# Fitting a helical minibinder to a protein from Gigasporaceae

How does a small, highly charged protein cover an oily surface without stranding the polar groups around it? That was the problem posed by this site on 1865_t:CDS:1, a protein from Gigasporaceae, shown here as what may be a single domain. Leucines, isoleucines and aromatic rings lay beside asparagines, lysines and a glycine-rich loop with backbone groups available for hydrogen bonding.

Target sequence: MSKEKKKKLNTNNKESEDSYRHLLKLAIAELNKNNYSAFICSLTSVIDHCKQENLAIEAKFWLALIYEKGLGFGSNEKNQAFNYYEEVFDSNSKFKEKARDHLIMCYSQGIGVKKDVSKAEELYSGKPKKIK

Starting binder, 71 residues: DEDEDEELEELLEKKIRRIQKELRRIKREALKKGVDFTEEDFRELKRALVENPDFKVVRRRFLKNVKKKEE

Here is the predicted structure of the unmutated complex.
Amino acid sequence: MSKEKKKKLNTNNKESEDSYRHLLKLAIAELNKNNYSAFICSLTSVIDHCKQENLAIEAKFWLALIYEKGLGFGSNEKNQAFNYYEEVFDSNSKFKEKARDHLIMCYSQGIGVKKDVSKAEELYSGKPKKIK
Amino acid sequence: DEDEDEELEELLEKKIRRIQKELRRIKREALKKGVDFTEEDFRELKRALVENPDFKVVRRRFLKNVKKKEE
């Protein structure tokens, strides 16, 4: 029972990963054509519909890169970028340390969050050399 | 894989810089005409550049609309 349930869960994760990779490949093709809205909408759909948290976290990281520059569709996209970077940093994502770097920048420059040099310094001092 | 991630990050940075360069160009041209951007004007311009890959069209339409606001 535990082995069978774990095997079924792994199969569902593989299917979700394959779907995400296909969607990302299509979105990158649109981005290469300068169709930025198609790229943004595709990744937003992942965040809204994908139940696998690690895939949603990856999509959030990619969108945060755009949103931190104020290039989203909303009026508060820089704060949304900050929130996405926090979620990525609080996860076990492969983008965790990159998200830390972006959070340091956000606090240092007041991007999407009130400028707070003390918090930026705390995040910087916590950068691991041995983690990984 | 990690190489694909780095390639996408670089592509995004390139595309973001392309939009930012056009924003600065359009803002500069509007300022030469003595027209102030509202926050809504700026949001509409960013949305238009994100939605329409033909920046020449976006620039022409936006600067035409900015002229209509002059007396």

All structures and binding outcomes here were computed, and none was checked by experiment.

The binder's first helix laid Leu8, Leu11, Leu12, Ile16 and Ile19 across the target's hydrophobic surface, while its second helix met the target's loop around Gly70 to Phe73. A script chose the edits, and each step was compared with the baseline, the best design up to that point.

## Step 1: leucine 49 to isoleucine

Changing leucine 49 to isoleucine made no appreciable difference to predicted binding, and the baseline stood. Either side chain, on the binder's second helix, only grazed the target's Tyr36. Elsewhere, binder Lys46 and Arg47 gained hydrogen bonds to the target's backbone, while binder Arg18 lost its hold on target Asn34 and Tyr36.

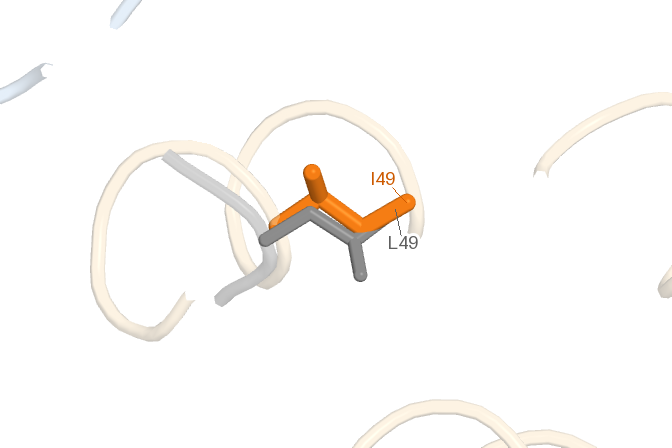
Leucine 49 to isoleucine, with the old side chain in gray and the new in orange; target residues, blue in these close-ups, are too distant to appear here. Throughout, dashed lines are the polar contacts of just the one model drawn; a bond that most other predictions lack is treated as absent in the text.

## Step 2: arginine 18 to isoleucine, leucine 49 to asparagine

Arginine 18 to isoleucine, paired with leucine 49 to asparagine, was predicted to destabilize the complex severely. On the first helix, Arg18 had rested against the target's Asn34 and hydrogen-bonded to its Tyr36. The shorter, nonpolar isoleucine made no lasting contact, and Asn49 only brushed those residues. Lost reach at 18 or lost hydrophobic bulk at 49 could have been responsible.

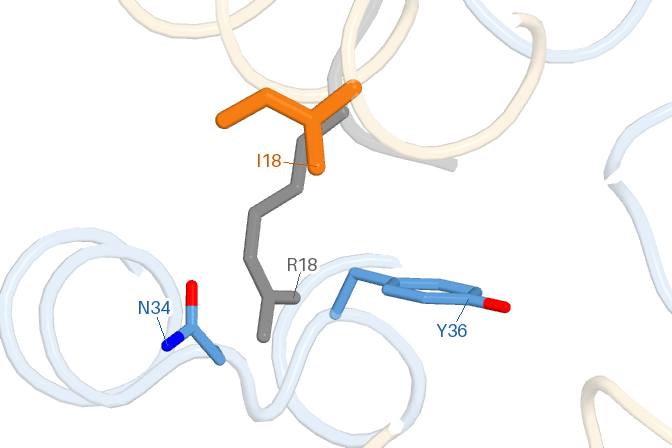
Arginine 18 to isoleucine, beside target Asn34 and Tyr36.

## Step 3: lysine 15 to valine

The calculation disfavored lysine 15 to valine. This first-helix lysine had done two jobs, lying against the target's Leu31, Asn32 and Tyr36 while hydrogen-bonding to its Asn34. Valine kept the packing on Leu31 and Tyr36 but lost both asparagines, suggesting that a small, purely hydrocarbon side chain suited this partly polar spot poorly.

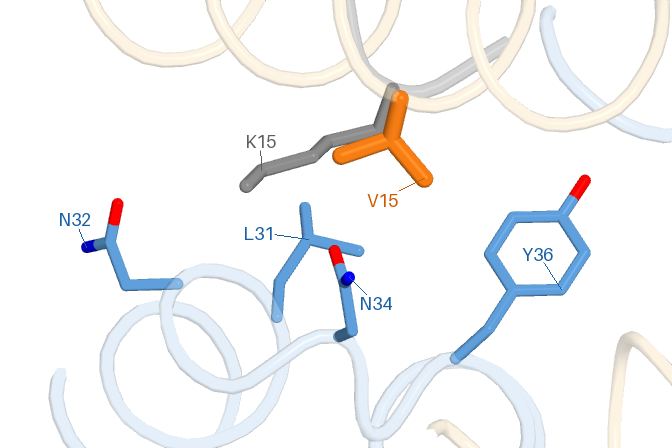
Lysine 15 to valine, among target Leu31, Asn32, Asn34 and Tyr36.

## Step 4: leucine 12 to phenylalanine, arginine 18 to tyrosine

Together, leucine 12 to phenylalanine and arginine 18 to tyrosine gave a large predicted loss. Leu12 had nestled among the target's Leu31, Phe39, Trp62 and Ile66. Phenylalanine reached target Leu65 but gave up Trp62 and Ile66, and binder Leu8 slipped off Phe39, as though the ring fitted awkwardly. Tyr18 also found no steady partner, so the blame could not be divided.

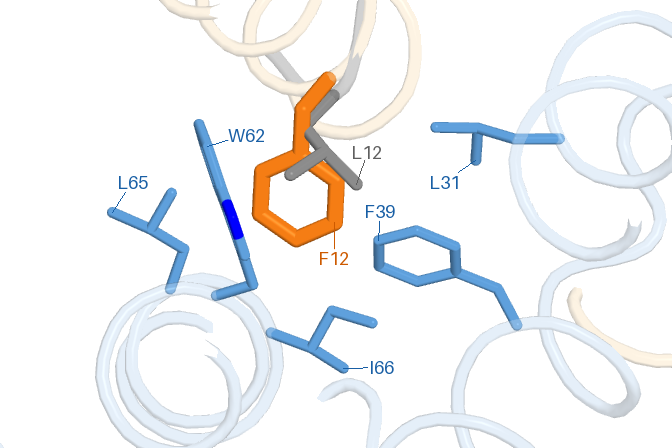
Leucine 12 to phenylalanine, with target Leu31, Phe39, Trp62, Leu65 and Ile66.

## Step 5: leucine 23 to tyrosine, leucine 49 to isoleucine

With leucine 23 changed to tyrosine and leucine 49 to isoleucine, the prediction hardly moved. Leu23, on the first helix, had only skimmed the target's Leu71, and tyrosine made no sustained contact. Ile49 remained at the fringe of target Tyr36. Binder Arg18 again let go of the target with no net cost.

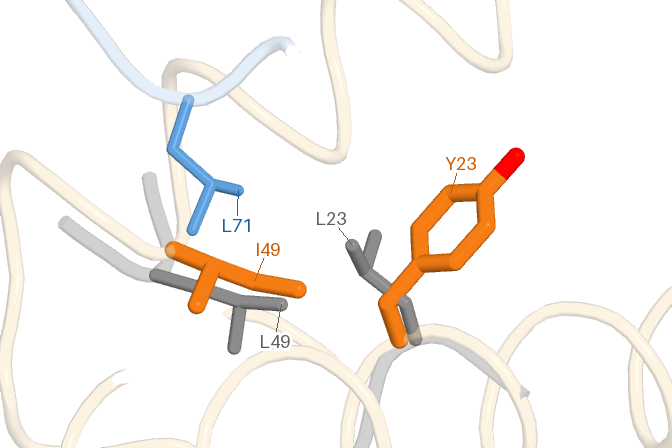
Leucine 23 to tyrosine and leucine 49 to isoleucine, with target Leu71.

## Step 6: phenylalanine 55 to glycine

After the edit of phenylalanine 55 to glycine, the binder was predicted to bind more weakly. The ring, on the third helix, had leaned on the target's Tyr36. That contact vanished, along with those of binder Arg18. Glycine also tends to loosen helices, so the cost may have come partly from the binder's own fold.

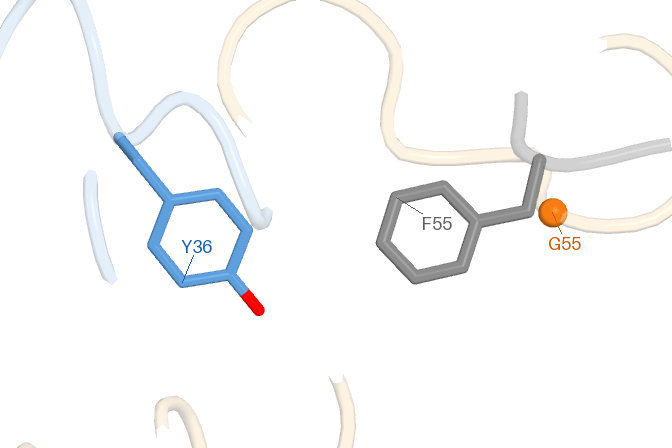
Phenylalanine 55 to glycine, next to target Tyr36.

## Step 7: arginine 43 to glutamate

Arginine 43 to glutamate was essentially neutral in the calculation. The second-helix arginine had made only glancing contact with the target's Gly74. Glutamate placed a negative charge near the target's Glu77, but any repulsion seemed mild, perhaps because water screened it at the edge of the interface.

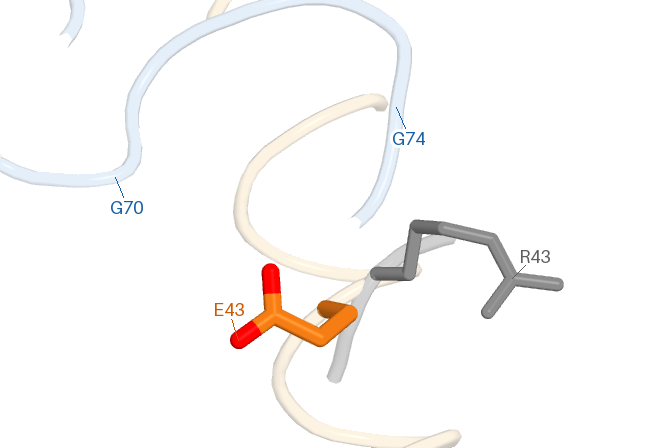
Arginine 43 to glutamate, near target Gly70 and Gly74.

## Step 8: leucine 23 to alanine, arginine 47 to glycine

Trimming leucine 23 to alanine and arginine 47 to glycine left predicted binding about where it was. The binder gave up only faint contacts at those positions, from Leu23 to target Leu71 and from the second helix's Arg47 to target Phe73. Neither original side chain appeared to be contributing much.

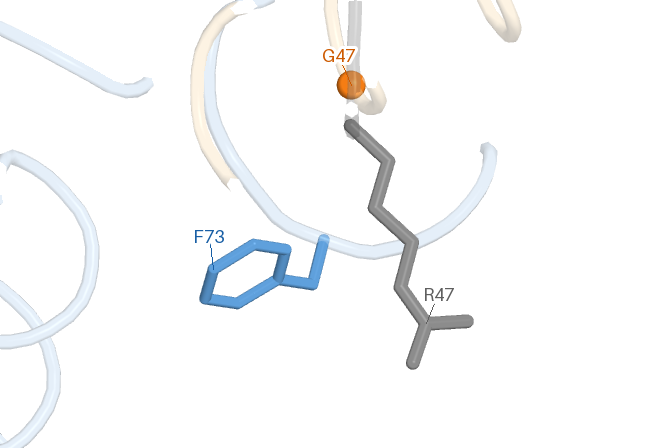
Arginine 47 to glycine, beside target Phe73.

## Step 9: leucine 11 to glutamine, arginine 18 to asparagine

Leucine 11 to glutamine with arginine 18 to asparagine was strongly disfavored by the calculation. Gln11 traded leucine's packing on the target's Leu31 and Asn32 for a hydrogen bond to Asn32, and Asn18 had no stable contact. Nearby, binder Leu8 lost target Phe39 and binder Leu12 lost target Trp62.

Every replacement of Arg18 had now accompanied a large predicted loss, which hinted that it mattered. However, each came with a second edit, and its contacts had disappeared harmlessly in steps 1 and 5.

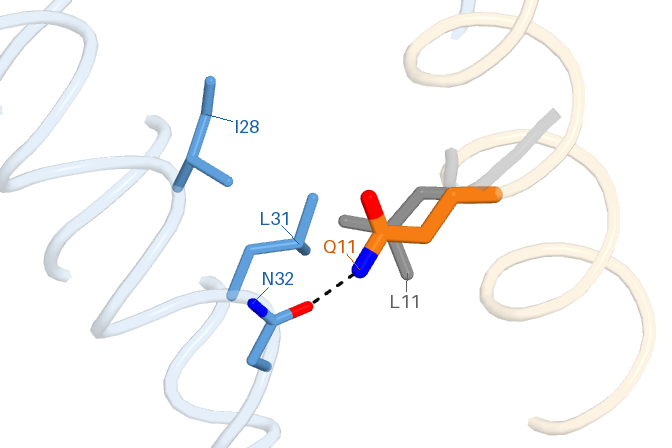
Leucine 11 to glutamine, with target Ile28, Leu31 and Asn32.

## Step 10: glutamate 6 to asparagine

For glutamate 6 to asparagine, the predicted effect was negligible. Early in the first helix, a fleeting contact with the target's Lys98 became a hydrogen bond. Such bonds compete with water and often add little, and binder Glu9 already formed a salt bridge with that lysine.

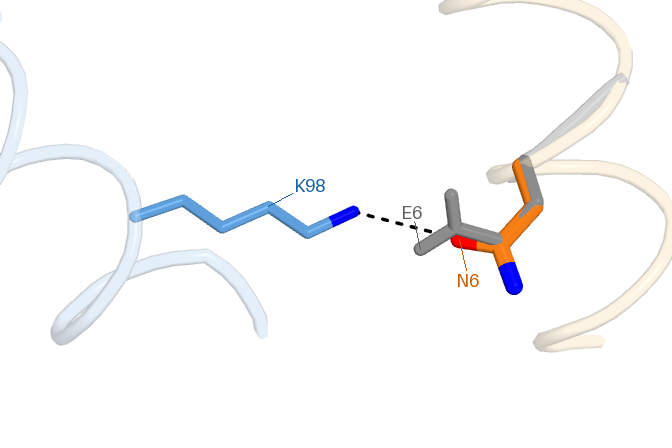
Glutamate 6 to asparagine, near target Lys98.

## Step 11: leucine 8 to alanine, valine 50 to isoleucine

Combining leucine 8 to alanine with valine 50 to isoleucine had a negative predicted effect. Leu8 had touched the target's Leu24, Ile28, Phe39 and Trp62, whereas alanine reached only Ile28 and Trp62, probably leaving a gap. On the second helix, Ile50 kept valine's packing on target Tyr36, Ser37 and Phe73 but lacked its backbone hydrogen bond to Ser37. This step alone could not separate the two effects.

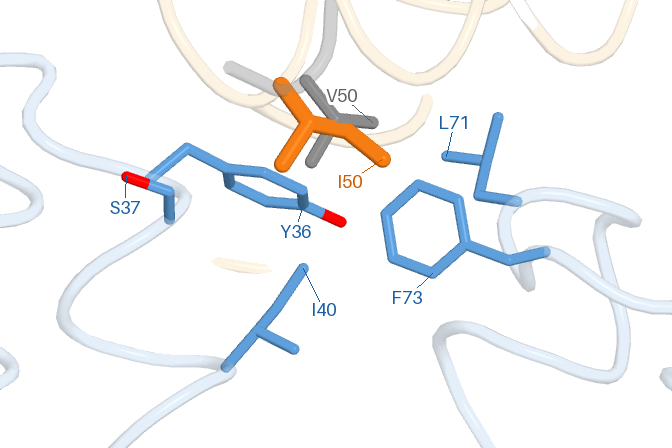
Valine 50 to isoleucine, among target Tyr36, Ser37, Ile40, Leu71 and Phe73.

## Step 12: leucine 8 to methionine, phenylalanine 55 to tyrosine

Leucine 8 to methionine and phenylalanine 55 to tyrosine were jointly predicted to destabilize the complex. Methionine retained all of leucine's partners, so the contacts revealed no fault there, although a more flexible chain costs more to hold still. Tyr55 only grazed the target's Tyr36, and binder Arg18 disengaged. Either edit might have caused the decline.

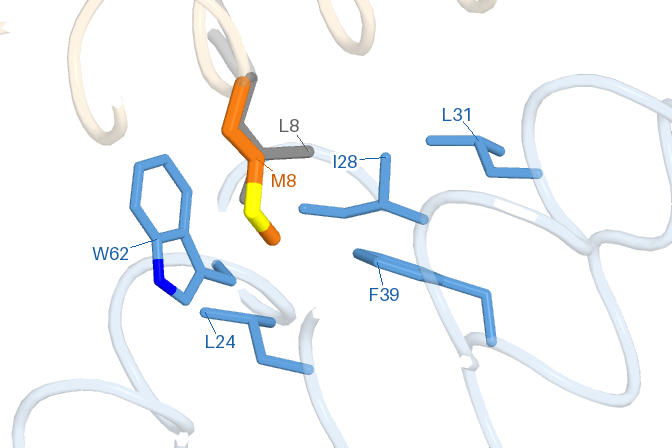
Leucine 8 to methionine, with target Leu24, Ile28, Leu31, Phe39 and Trp62.

## Step 13: lysine 15 to asparagine

Lysine 15 to asparagine brought neither a predicted gain nor a loss, so the starting design remained the baseline. Like valine, asparagine packed on the target's Leu31 and Tyr36, but it also hydrogen-bonded to the backbone of Leu31. The comparison suggested that position 15 benefited from a hydrogen-bonding side chain and did not require a positive charge.

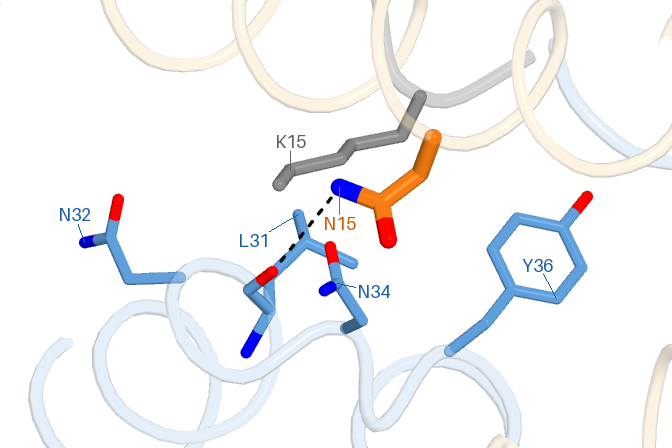
Lysine 15 to asparagine, among target Leu31, Asn32, Asn34 and Tyr36.

## Step 14: valine 50 to isoleucine

On its own, valine 50 to isoleucine was predicted to stabilize the complex, and it entered the baseline. Isoleucine preserved the packing on the target's Tyr36, Ser37 and Phe73, as well as the backbone hydrogen bond to Ser37, and extended to the target's Leu71 and Gly72. Its extra carbon apparently filled spare room against the loop. That pointed to Ala8 as the likely liability in step 11.

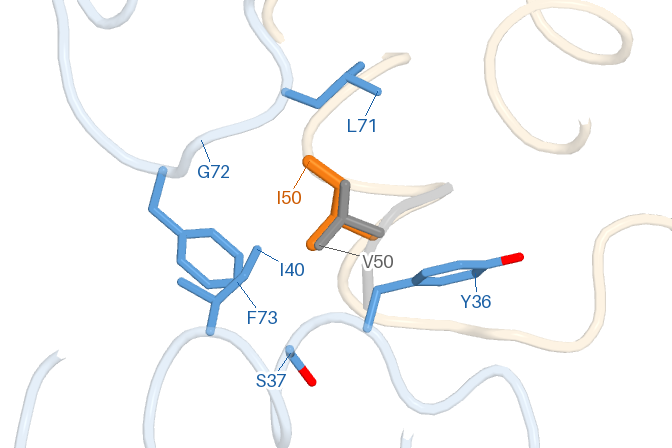
Valine 50 to isoleucine, with target Tyr36, Ser37, Ile40, Leu71, Gly72 and Phe73.

## Step 15: aspartate 1 to asparagine, arginine 47 to asparagine

The calculation favored aspartate 1 to asparagine together with arginine 47 to asparagine, and both joined Ile50 in the baseline. The binder's first residue made no steady contact in either form. Asn47 settled against the target's Phe73, which arginine had only brushed. Binder Lys46 gained hydrogen bonds to the backbone of target Gly72 and Gly74, while binder Phe55 left target Tyr36. A closer fit to the loop was a plausible explanation, though neither edit was tested alone.

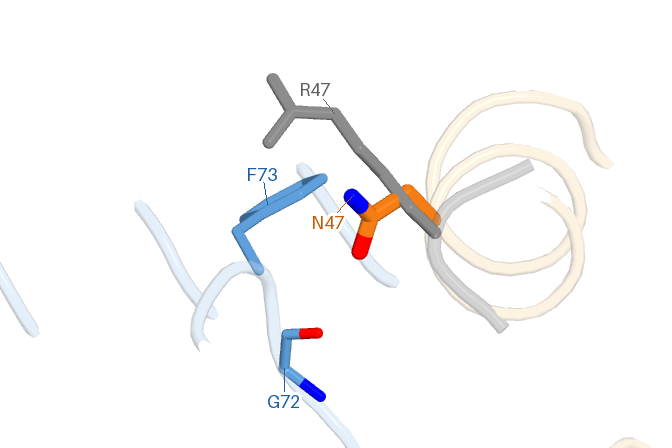
Arginine 47 to asparagine, beside target Gly72 and Phe73.

## Step 16: aspartate 36 to lysine, lysine 68 to glutamate

Switching aspartate 36 to lysine and lysine 68 to glutamate produced no clear predicted change, and neither was kept. These binder positions, in a loop and on the third helix respectively, had no steady contact with the target before or after their charges were reversed.

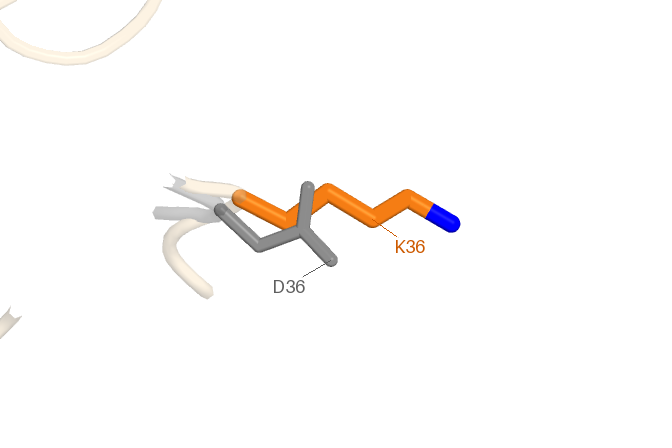
Aspartate 36 to lysine, with no target residue near enough to draw.

## What this target wants from a binder

The best design came from step 15 and carried Asn1, Asn47 and Ile50. It was predicted to bind more tightly than the start, with a confidently modelled interface.

Final binder: NEDEDEELEELLEKKIRRIQKELRRIKREALKKGVDFTEEDFRELKNALIENPDFKVVRRRFLKNVKKKEE

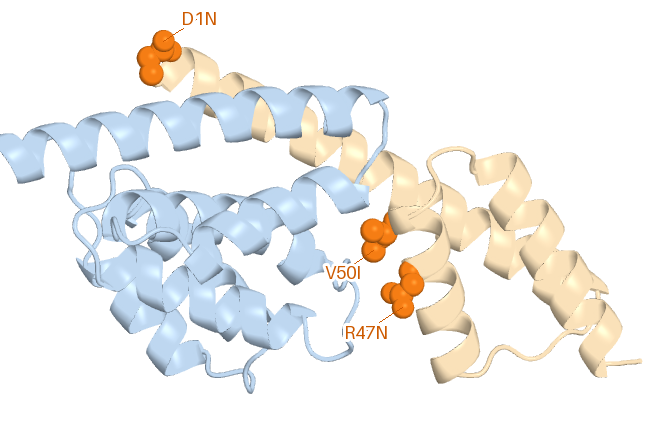
The final complex, with the target in pale blue, the binder in pale orange and the side chains that differ from the start as orange spheres.

The predictions favored keeping leucines at binder positions 8, 11 and 12 over the target's Ile28, Leu31, Phe39 and Trp62, although the replacements there all came in paired edits. Binder Asp5 and Glu9 flanked this patch with salt bridges to target Lys94 and Lys98. Near the target's Asn34 and Tyr36, the calculation preferred a hydrogen-bonding side chain at 15 and, less certainly, arginine at 18.

Against the target's glycine-rich loop, the clearest predicted preference was isoleucine at binder position 50, supported by Lys46 bonding to the loop's backbone and Asn47 resting on Phe73. Edits at the fringe mostly changed little. The predictions argued against valine at 15 and glycine at 55 and, more tentatively, against shrinking Leu8, enlarging Leu12 or making Leu11 polar.